# Side-chain changes in an antibody Fv against a UPF0033 domain

The antibody Fv covered a surface built from two loops and their adjoining helices on a UPF0033 domain-containing protein from unclassified Candidatus Rokubacteria. One loop was largely hydrophobic, while the other presented a pair of aspartates and a proline.

Target sequence: MPLGTDRKIDCLGLFCPVPILRVRDAMRQMQPGQVLEMISDDPASPADMQGWAARSGHELLEIDRTGAAFRFVVRKSR

Starting design: VH: QVQLTESGPGLVAPSQSLSITCTVSGFSLTSYPVHWVRQPPGKGLEWLVVIYYNGATRYNSALKSRLSISKDNSKSQVFLKMNSLQTDDTAMYYCARLDDDDYWGQGTTLTVSS VL: DIELTQSPATLSVTPGDSVSLSCRASQSVDGFLHWYQQKSHESPRLLIKYATELVSGIPSRFSGSGSGTDFTLSINSVETEDFGMYFCQQAYKFPLTFGGGTKLEIK

Predicted structure:
Amino acid sequence: MPLGTDRKIDCLGLFCPVPILRVRDAMRQMQPGQVLEMISDDPASPADMQGWAARSGHELLEIDRTGAAFRFVVRKSR
Amino acid sequence: QVQLTESGPGLVAPSQSLSITCTVSGFSLTSYPVHWVRQPPGKGLEWLVVIYYNGATRYNSALKSRLSISKDNSKSQVFLKMNSLQTDDTAMYYCARLDDDDYWGQGTTLTVSS
Amino acid sequence: DIELTQSPATLSVTPGDSVSLSCRASQSVDGFLHWYQQKSHESPRLLIKYATELVSGIPSRFSGSGSGTDFTLSINSVETEDFGMYFCQQAYKFPLTFGGGTKLEIK
């Protein structure tokens, strides 16, 4: 079964660190085990998301690139 | 100890191309993005382009057809090129780091005049 | 592009006066709005980041307020070294944009 995403946020056009802060704020409203998807086209987002996930302890499941955009899939950890 | 220094041609005729160099010290170009910003005389600031630590770029779409940016990490230099210059490209050109702290070069003046 | 409209264009004041400078964004930038000072023949200098956060080393007479679309830079008891240009800048969306500036000048 697909797990699906519990929350999706669109951060296209947003300048770093806005996408990361939006993910952080969304995670505060989520339950452990839930999955968030975020889309960004800021070239700094992949490194920022990797660093943030490591520091926060949340699980960065996917980074997909399509053209200039990046899709991130993160699971909230306990 | 962070320093950025711009160098360029000063005066250029219309329709020619500009090449400006930003030389940085006190940090690595592999660790921080570098921005270019210009300021026409007596006017406000206009953001032009950023080059990221991994070489990715993002351009102001209004100028994208005429701009290109590159860098040489080993020489600590960032290069801005602008084609098809017009008189309204006359401005002070700055390179800058615009993270949690700001660092600006002193700027280099470009005058486009026939 | 997000336009930033600064008002007034010019403030003429005497040292010791308190002033407020306005920046209005054409769409919400949340709290991603910075304030710069630029003195004649100098590069810009960051004063306030994220609308309200005073940069280390900037005098406490400077403060910032606002969110969304309406922002204010306040200078409590202007000093002679404060005269110059003040710009707001949004760091919310590409392209990064600056306001047209407010000139603070001696009366």
């Amino acid at each position: 079964m697909p797990l699906g995403t519990d929350r999706k946020i669109d951060c296209l056009g947003l300048f770093c660190p806005v996408p990361i802060l939006r993910v952080r704020d969304a995670m505060r409203q989520m339950q452990p085990g839930q999955v968030l998807e975020m889309i960004s086209d800021d070239p700094a987002s992949p490194a920022d998301m990797q660093g943030w996930a490591a520091r926060s302890g949340h699980e960065l499941l996917e980074i997909d690139r399509t053209g200039a955009a990046f899709r991130f899939v993160v699971r909230k950890s306990r | 100890q962070v320093q950025l220094t711009e160098s360029g041609p000063g005066l250029v005729a219309p329709s020619q191309s500009l090449s400006i160099t930003c030389t940085v010290s006190g940090f690595s170009l592999t660790s921080y993005p570098v921005h270019w910003v210009r300021q026409p005389p007596g006017k406000g600031l206009e953001w032009l382009v950023v080059i990221y630590y991994n070489g990715a770029t993002r351009y102001n779409s209004a100028l994208k057809s005429r701009l290109s940016i590159s860098k040489d990490n080993s020489k600590s230099q960032v290069f801005l090129k602008m084609n098809s210059l017009q008189t309204d490209d006359t401005a002070m050109y700055y390179c800058a780091r615009l993270d949690d702290d700001d660092y600006w070069g002193q700027g280099t003046t470009l005058t486009v005049s026939s | 592009d997000i336009e930033l409209t600064q008002s007034p264009a010019t403030l003429s004041v005497t040292p010791g006066d308190s002033v407020s400078l306005s920046c209005r964004a054409s769409q919400s930038v949340d709290g991603f709005l910075h304030w710069y000072q630029q003195k004649s023949h100098e590069s810009p200098r960051l004063l306030i980041k994220y609308a309200t956060e005073l940069v280390s080393g900037i005098p406490s007479r400077f403060s910032g307020s606002g969110s969304g679309t309406d922002f204010t830079l306040s200078i409590n008891s202007v000093e002679t070294e404060d005269f110059g240009m003040y710009f707001c800048q949004q760091a919310y969306k590409f392209p990064l944009t600056f306001g047209g500036g407010t000139k603070l000048e001696i009366k």

Every structure and every effect on binding described here was computed, not measured. Numbering is sequential along each chain. Binder residues are marked VH or VL, and all others belong to the target.

At the start, VH His35 and VL Ala91, VL Phe94 and VL Leu96 surrounded target Phe15, while the CDR-L3 backbone hydrogen-bonded to the backbone of Gly13 and Phe15. CDR-H2 faced the acidic loop at Asp41 and Asp42, and CDR-L1 lay against the helix bearing Val18. Each candidate was made from the best design so far and compared with it.

## VH Arg58Tyr

VH Arg58Tyr came out behind the starting design in the prediction. The arginine had formed a salt bridge with target Asp41 and a hydrogen bond to its backbone. The candidate could not be placed reliably, but a neutral ring was probably a poor substitute for a positive charge beside the acidic loop.

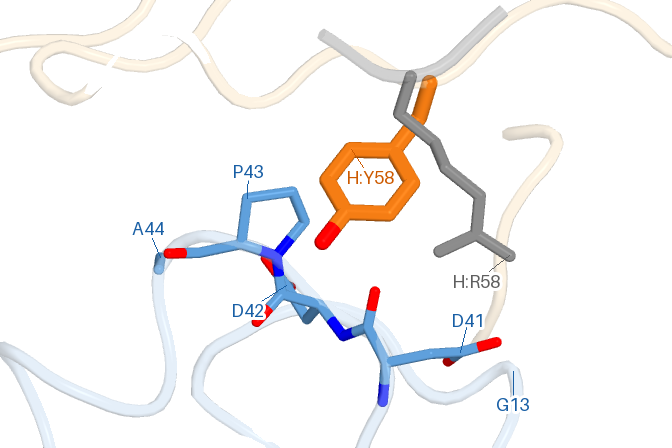
VH Arg58Tyr is laid onto the earlier design's pose, with the old side chain gray, the new one orange, and target Gly13, Asp41, Asp42, Pro43 and Ala44 blue. These views use one predicted model apiece and draw its polar contacts as dashes; the text counts only contacts that most of the models share.

## VH Tyr53Gly + VL Leu96Lys

The calculation disfavored VH Tyr53Gly + VL Leu96Lys. The tyrosine had rested on target Ala44 and Ala47, and the leucine on Phe15; the new arrangement was uncertain. Burying a charge beside Phe15 could have been costly, as could loosening CDR-H2 with glycine.

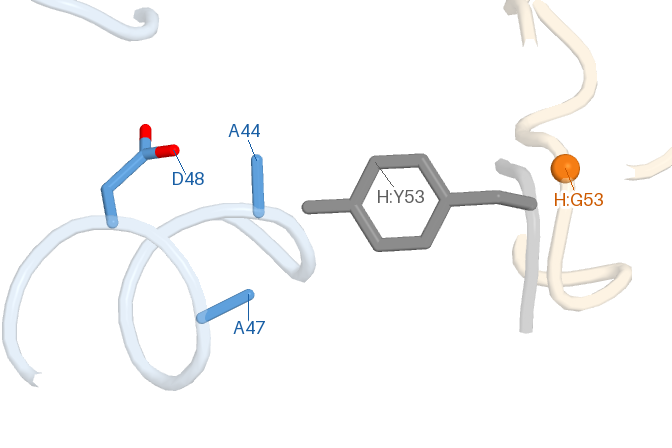
VH Tyr53Gly is shown with target Ala44, Ala47 and Asp48.

## VH Pro33Leu + VH Tyr53Ser

The candidate with VH Pro33Leu + VH Tyr53Ser was predicted to bind more tightly and became the best design so far. Leucine reached target Phe15, where proline had made no lasting contact, while serine gave up the packing on Ala44 and Ala47. Elsewhere, VL Tyr92 lost a hydrogen bond to Arg22, and VL Phe94 lost contact with Asp42. Better enclosure of Phe15 plausibly outweighed these losses, although neither change was tested alone.

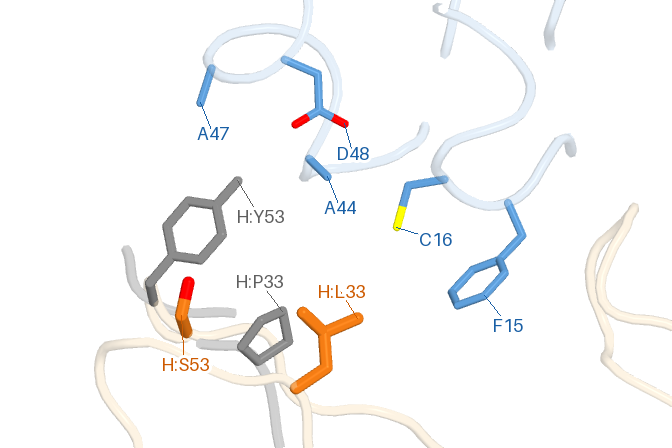
VH Pro33Leu + VH Tyr53Ser is shown with target Phe15, Cys16, Ala44, Ala47 and Asp48.

## VH Leu33Glu + VL Tyr92Val

VH Leu33Glu + VL Tyr92Val fell far behind in the prediction, with no dependable model of the complex. The leucine had touched target Phe15, and the tyrosine had covered Leu14 and Val18. A carboxylate beside an aromatic ring and a shorter side chain over a hydrophobic patch were both plausible liabilities.

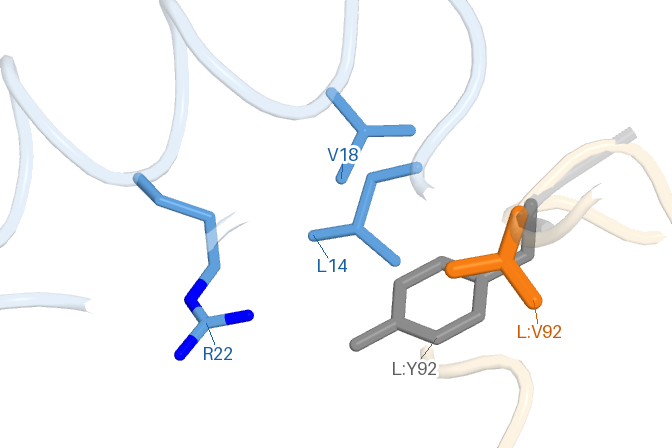
VL Tyr92Val is laid onto the earlier design's pose beside target Leu14, Val18 and Arg22.

## VL Ala91Phe + VL Phe94Met

VL Ala91Phe + VL Phe94Met was strongly disfavored by the calculation. Both original residues had contacted target Phe15, and VL Phe94 also lay against Leu14. Their replacements could not be located with confidence. A ring in place of alanine may have crowded Phe15, but the methionine could also have contributed.

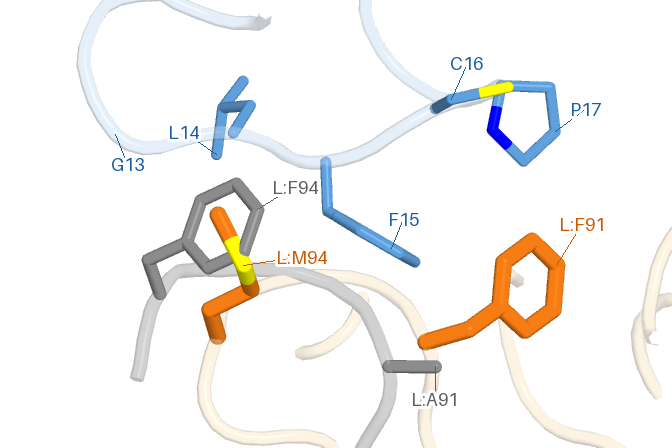
VL Ala91Phe + VL Phe94Met is shown with target residues Gly13 through Pro17.

## VH Tyr52Phe + VL Lys93His

With VH Tyr52Phe + VL Lys93His, the Fv was predicted to bind much more weakly. The tyrosine had hydrogen-bonded to target Asp42 and lain across Asp42, Pro43 and Ala44, while the lysine leaned on Leu14. No reliable structure emerged. Phenylalanine lacks the hydroxyl that can donate to a carboxylate, and histidine lacks lysine's flexible reach, so either could have been responsible.

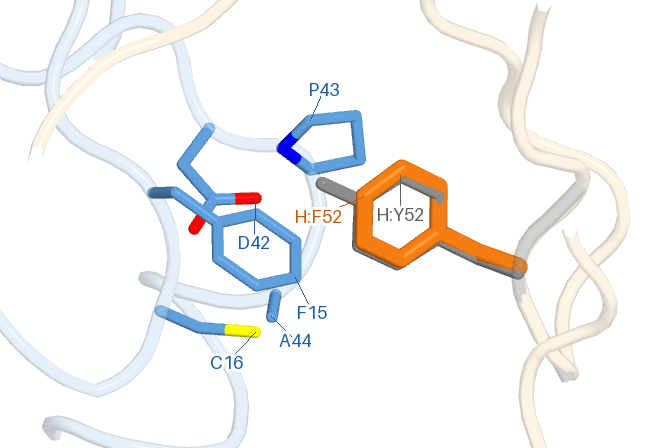
VH Tyr52Phe is laid onto the earlier design's pose beside target Phe15, Cys16, Asp42, Pro43 and Ala44.

## VL Lys93Arg

VL Lys93Arg came out ahead in the prediction and was carried forward. Arginine kept the lysine's contact with target Leu14 and added a hydrogen bond to the backbone of Leu12. That bond was the likely source of the gain, since a guanidinium group preserves the charge while offering more donors at a longer reach.

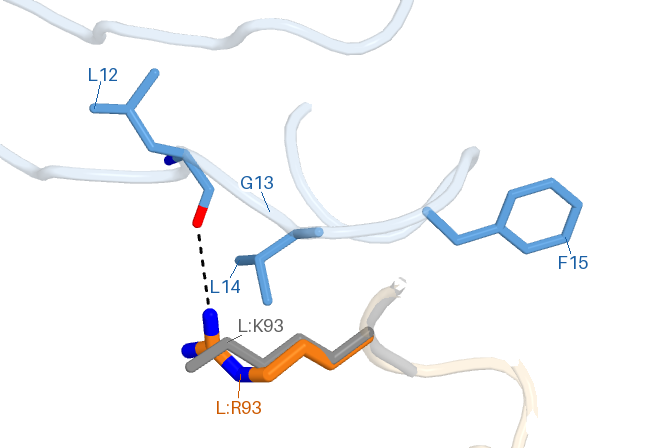
VL Lys93Arg is shown with target Leu12, Gly13, Leu14 and Phe15.

## VH Asn54Asp + VL Arg93Ser

The prediction put VH Asn54Asp + VL Arg93Ser far behind and left its binding geometry unresolved. The asparagine had only grazed target Pro43, whereas the arginine had engaged Leu12 and Leu14. Serine was probably too short to do the same, and the aspartate may have been repelled by the acidic loop.

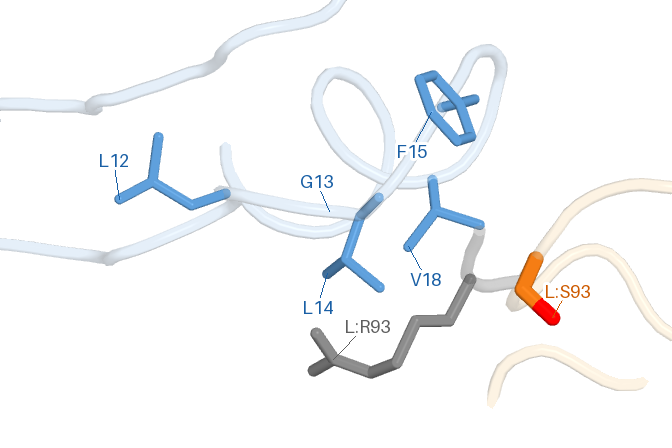
VL Arg93Ser is shown with target Leu12, Gly13, Leu14, Phe15 and Val18.

## VH Leu33Gln

VH Leu33Gln was predicted to bind more weakly. Leucine had sat against target Phe15, but glutamine only brushed Phe15 and Cys16. VH Tyr52 also lost its packing on Asp42 and VH Arg58 its packing on Pro43, although VL Phe94 regained contact with Asp42. Because the two side chains are similar in size, the result suggested that nonpolar character mattered here.

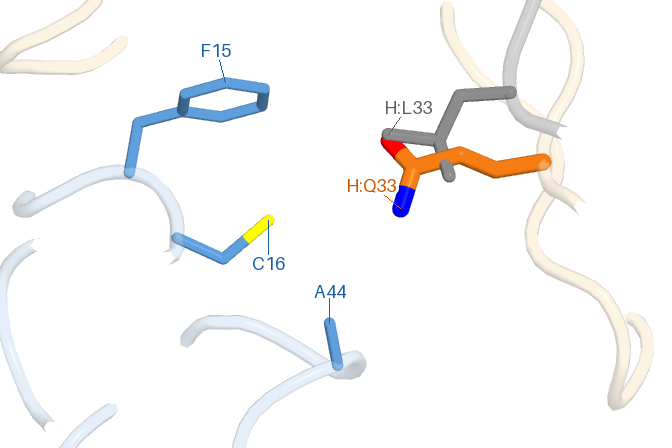
VH Leu33Gln is shown with target Phe15, Cys16 and Ala44.

## VL Tyr92Trp

The calculation heavily disfavored VL Tyr92Trp. Tyrosine had covered target Leu14 and Val18 while its backbone bonded to that of Phe15. The candidate had no trustworthy placement, but the larger indole may not have fitted without disturbing that backbone pairing.

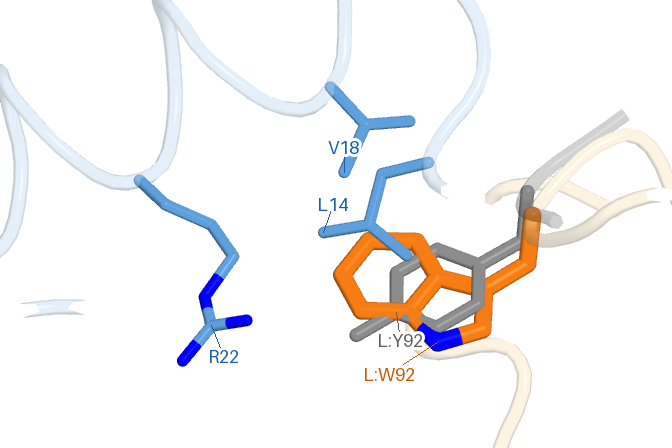
VL Tyr92Trp is laid onto the earlier design's pose beside target Leu14, Val18 and Arg22.

## VH Ala56Ser + VL Arg93Lys

VH Ala56Ser + VL Arg93Lys came out far behind in the prediction, and its contacts could not be assigned. Alanine had touched target Pro43, and arginine had made the bond to Leu12 that lysine previously lacked. The earlier gap between lysine and arginine was less severe, which suggested that a polar serine against Pro43 added to the cost.

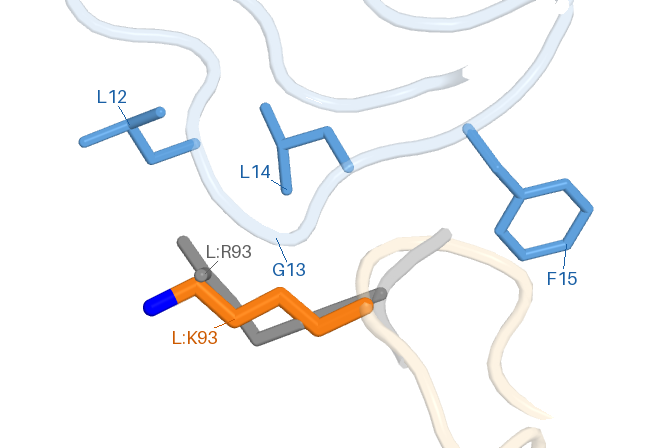
VL Arg93Lys is shown with target Leu12, Gly13, Leu14 and Phe15.

## VL Tyr92Ser

Much weaker binding was predicted for VL Tyr92Ser, without a well-defined complex. Serine kept a hydroxyl but removed the ring that had covered target Leu14 and Val18, so the loss of nonpolar packing was a likely cause.

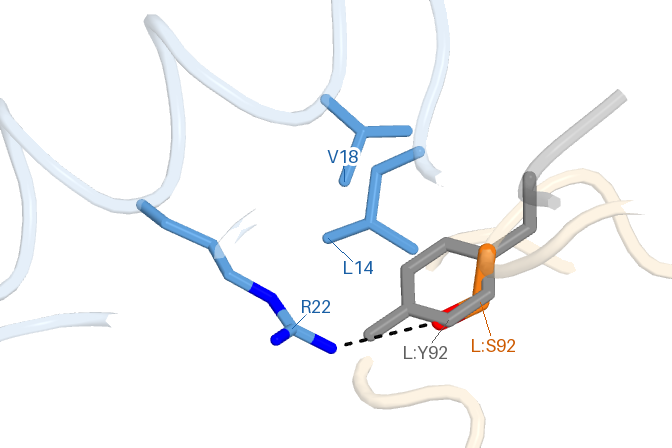
VL Tyr92Ser is shown with target Leu14, Val18 and Arg22.

## VL Phe94Tyr

VL Phe94Tyr was disfavored by the calculation. Tyrosine retained the backbone bond to target Gly13 and the packing on Leu14 and Phe15, and it added a hydrogen bond to Asp42. Meanwhile, VL Ala91 lost contact with Phe15. These contacts did not clearly explain the result; the new bond may not have repaid the cost of stripping water from its partners.

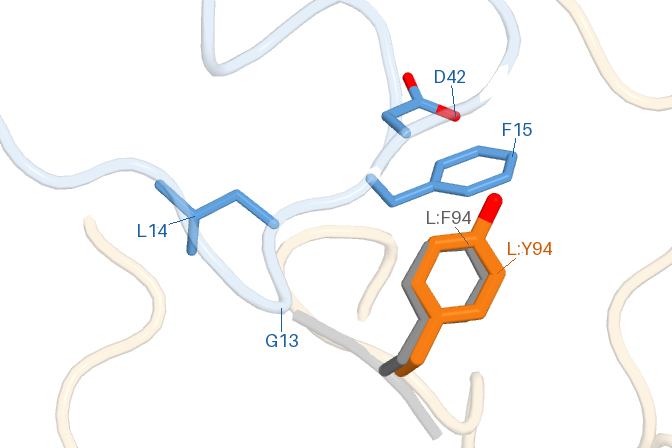
VL Phe94Tyr is shown with target Gly13, Leu14, Phe15 and Asp42.

## VL Arg93Ser + VL Leu96Met

The candidate with VL Arg93Ser + VL Leu96Met was predicted to bind far more weakly, and its position on the target was uncertain. It replaced both the arginine that reached Leu12 and Leu14 and a leucine that bordered Phe15. Serine at VL position 93 again accompanied a large loss, but again a second change prevented a firm attribution.

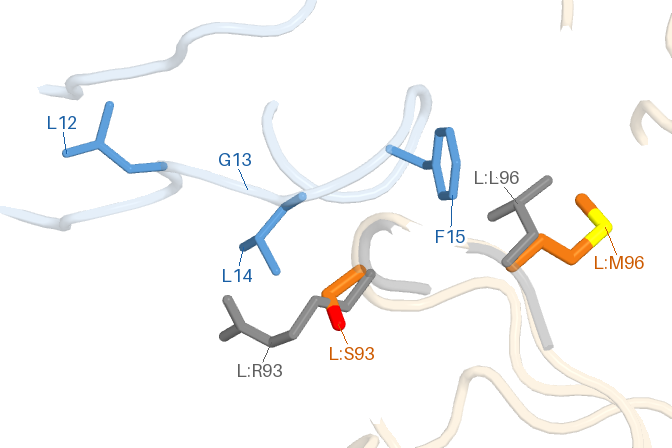
VL Arg93Ser + VL Leu96Met is shown with target Leu12, Gly13, Leu14 and Phe15.

## VL Phe94Thr

The calculation favored VL Phe94Thr, which joined the best design so far. Threonine kept the backbone bond to target Gly13 and the contact with Phe15, but no longer lay against Leu14. VH Arg58 gained packing on Asp41, while VL Ala91 lost its contact with Phe15. A compact, β-branched residue may have suited the backbone pairing better than a ring, though the contacts alone did not establish why.

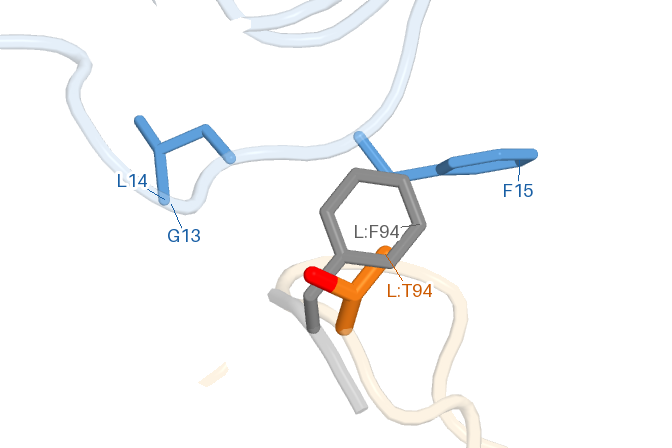
VL Phe94Thr is shown with target Gly13, Leu14 and Phe15.

## VL Tyr92Arg

VL Tyr92Arg finished far behind in the prediction and gave no credible binding arrangement. It exchanged the ring over target Leu14 and Val18 for a flexible, charged side chain. That probably suited the hydrophobic patch poorly, and nearby Arg22 may have added repulsion.

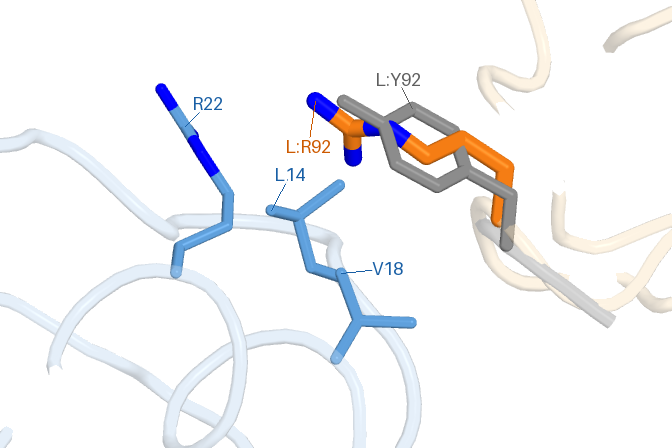
VL Tyr92Arg is laid onto the earlier design's pose beside target Leu14, Val18 and Arg22.

## VH Ser53Tyr + VL Tyr50His

VH Ser53Tyr + VL Tyr50His was predicted to bind more tightly, and both changes were kept. The restored VH tyrosine rested on target Ala44, where serine had made no stable contact. VL Tyr50 had only skimmed Pro17, and histidine made no persistent contact; VH Arg58 also lost its packing on Asp41. Renewed cover of Ala44 was a plausible benefit, but it could not be separated from any effect of the histidine.

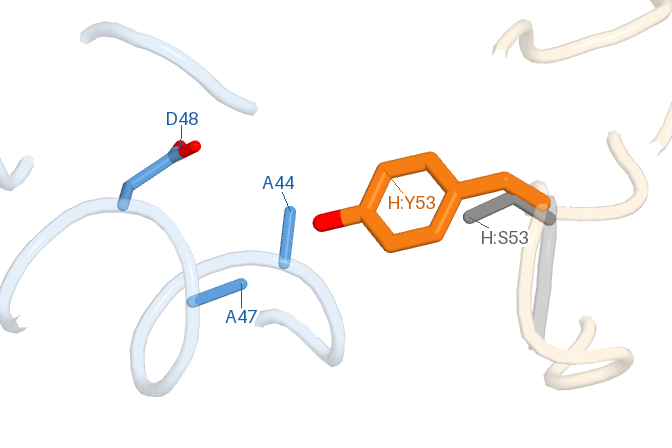
VH Ser53Tyr is shown with target Ala44, Ala47 and Asp48.

## The design with VH Pro33Leu + VL Tyr50His + VL Lys93Arg + VL Phe94Thr

That last candidate was the best overall. It came out far ahead of the starting design in the prediction, with a confidently modelled interface. VH position 53 had returned to its original tyrosine, leaving four net changes.

Final design: VH: QVQLTESGPGLVAPSQSLSITCTVSGFSLTSYLVHWVRQPPGKGLEWLVVIYYNGATRYNSALKSRLSISKDNSKSQVFLKMNSLQTDDTAMYYCARLDDDDYWGQGTTLTVSS VL: DIELTQSPATLSVTPGDSVSLSCRASQSVDGFLHWYQQKSHESPRLLIKHATELVSGIPSRFSGSGSGTDFTLSINSVETEDFGMYFCQQAYRTPLTFGGGTKLEIK

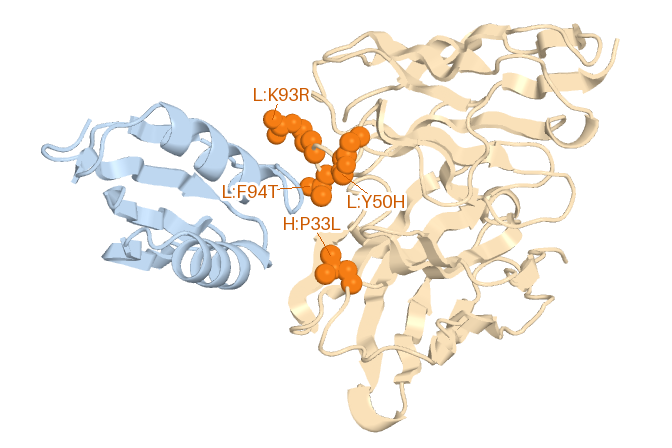
The whole final complex is shown with the target pale blue, the binder pale orange, and side chains that differ from the start as orange spheres.

## What this target wants from a binder

The predictions favored a largely nonpolar enclosure for target Phe15, formed by VH Leu33, VH His35, VL Thr94 and VL Leu96. Leucine was preferred to glutamine at VH position 33, and compact threonine to either phenylalanine or tyrosine at VL position 94.

Along the same target loop, they favored hydrogen bonds to the backbone: from the main chains of VL Tyr92 and VL Thr94 to Phe15 and Gly13, and from VL Arg93 to Leu12. VL Tyr92 also covered Leu14 and Val18, and tryptophan, serine and arginine were each strongly disfavored in its place. VL Phe32, which was never varied, extended the cover over Val18 and Leu21.

At the acidic loop, the favored design paired VH Arg58 with Asp41 and Asp42 and offered Asp42 a hydrogen bond from VH Tyr52. VH Ala56 and VH Tyr53 supplied nonpolar surface for Pro43 and Ala44.

The predictions argued most directly against replacing VL Tyr92, trading the charge of VH Arg58 for a ring, or making VH position 33 polar. On the weaker evidence of paired changes, they also discouraged charges beside Phe15, bulk at VL position 91, a short side chain at VL position 93, loss of the VH Tyr52 hydroxyl, and aspartate at VH position 54 or serine at VH position 56.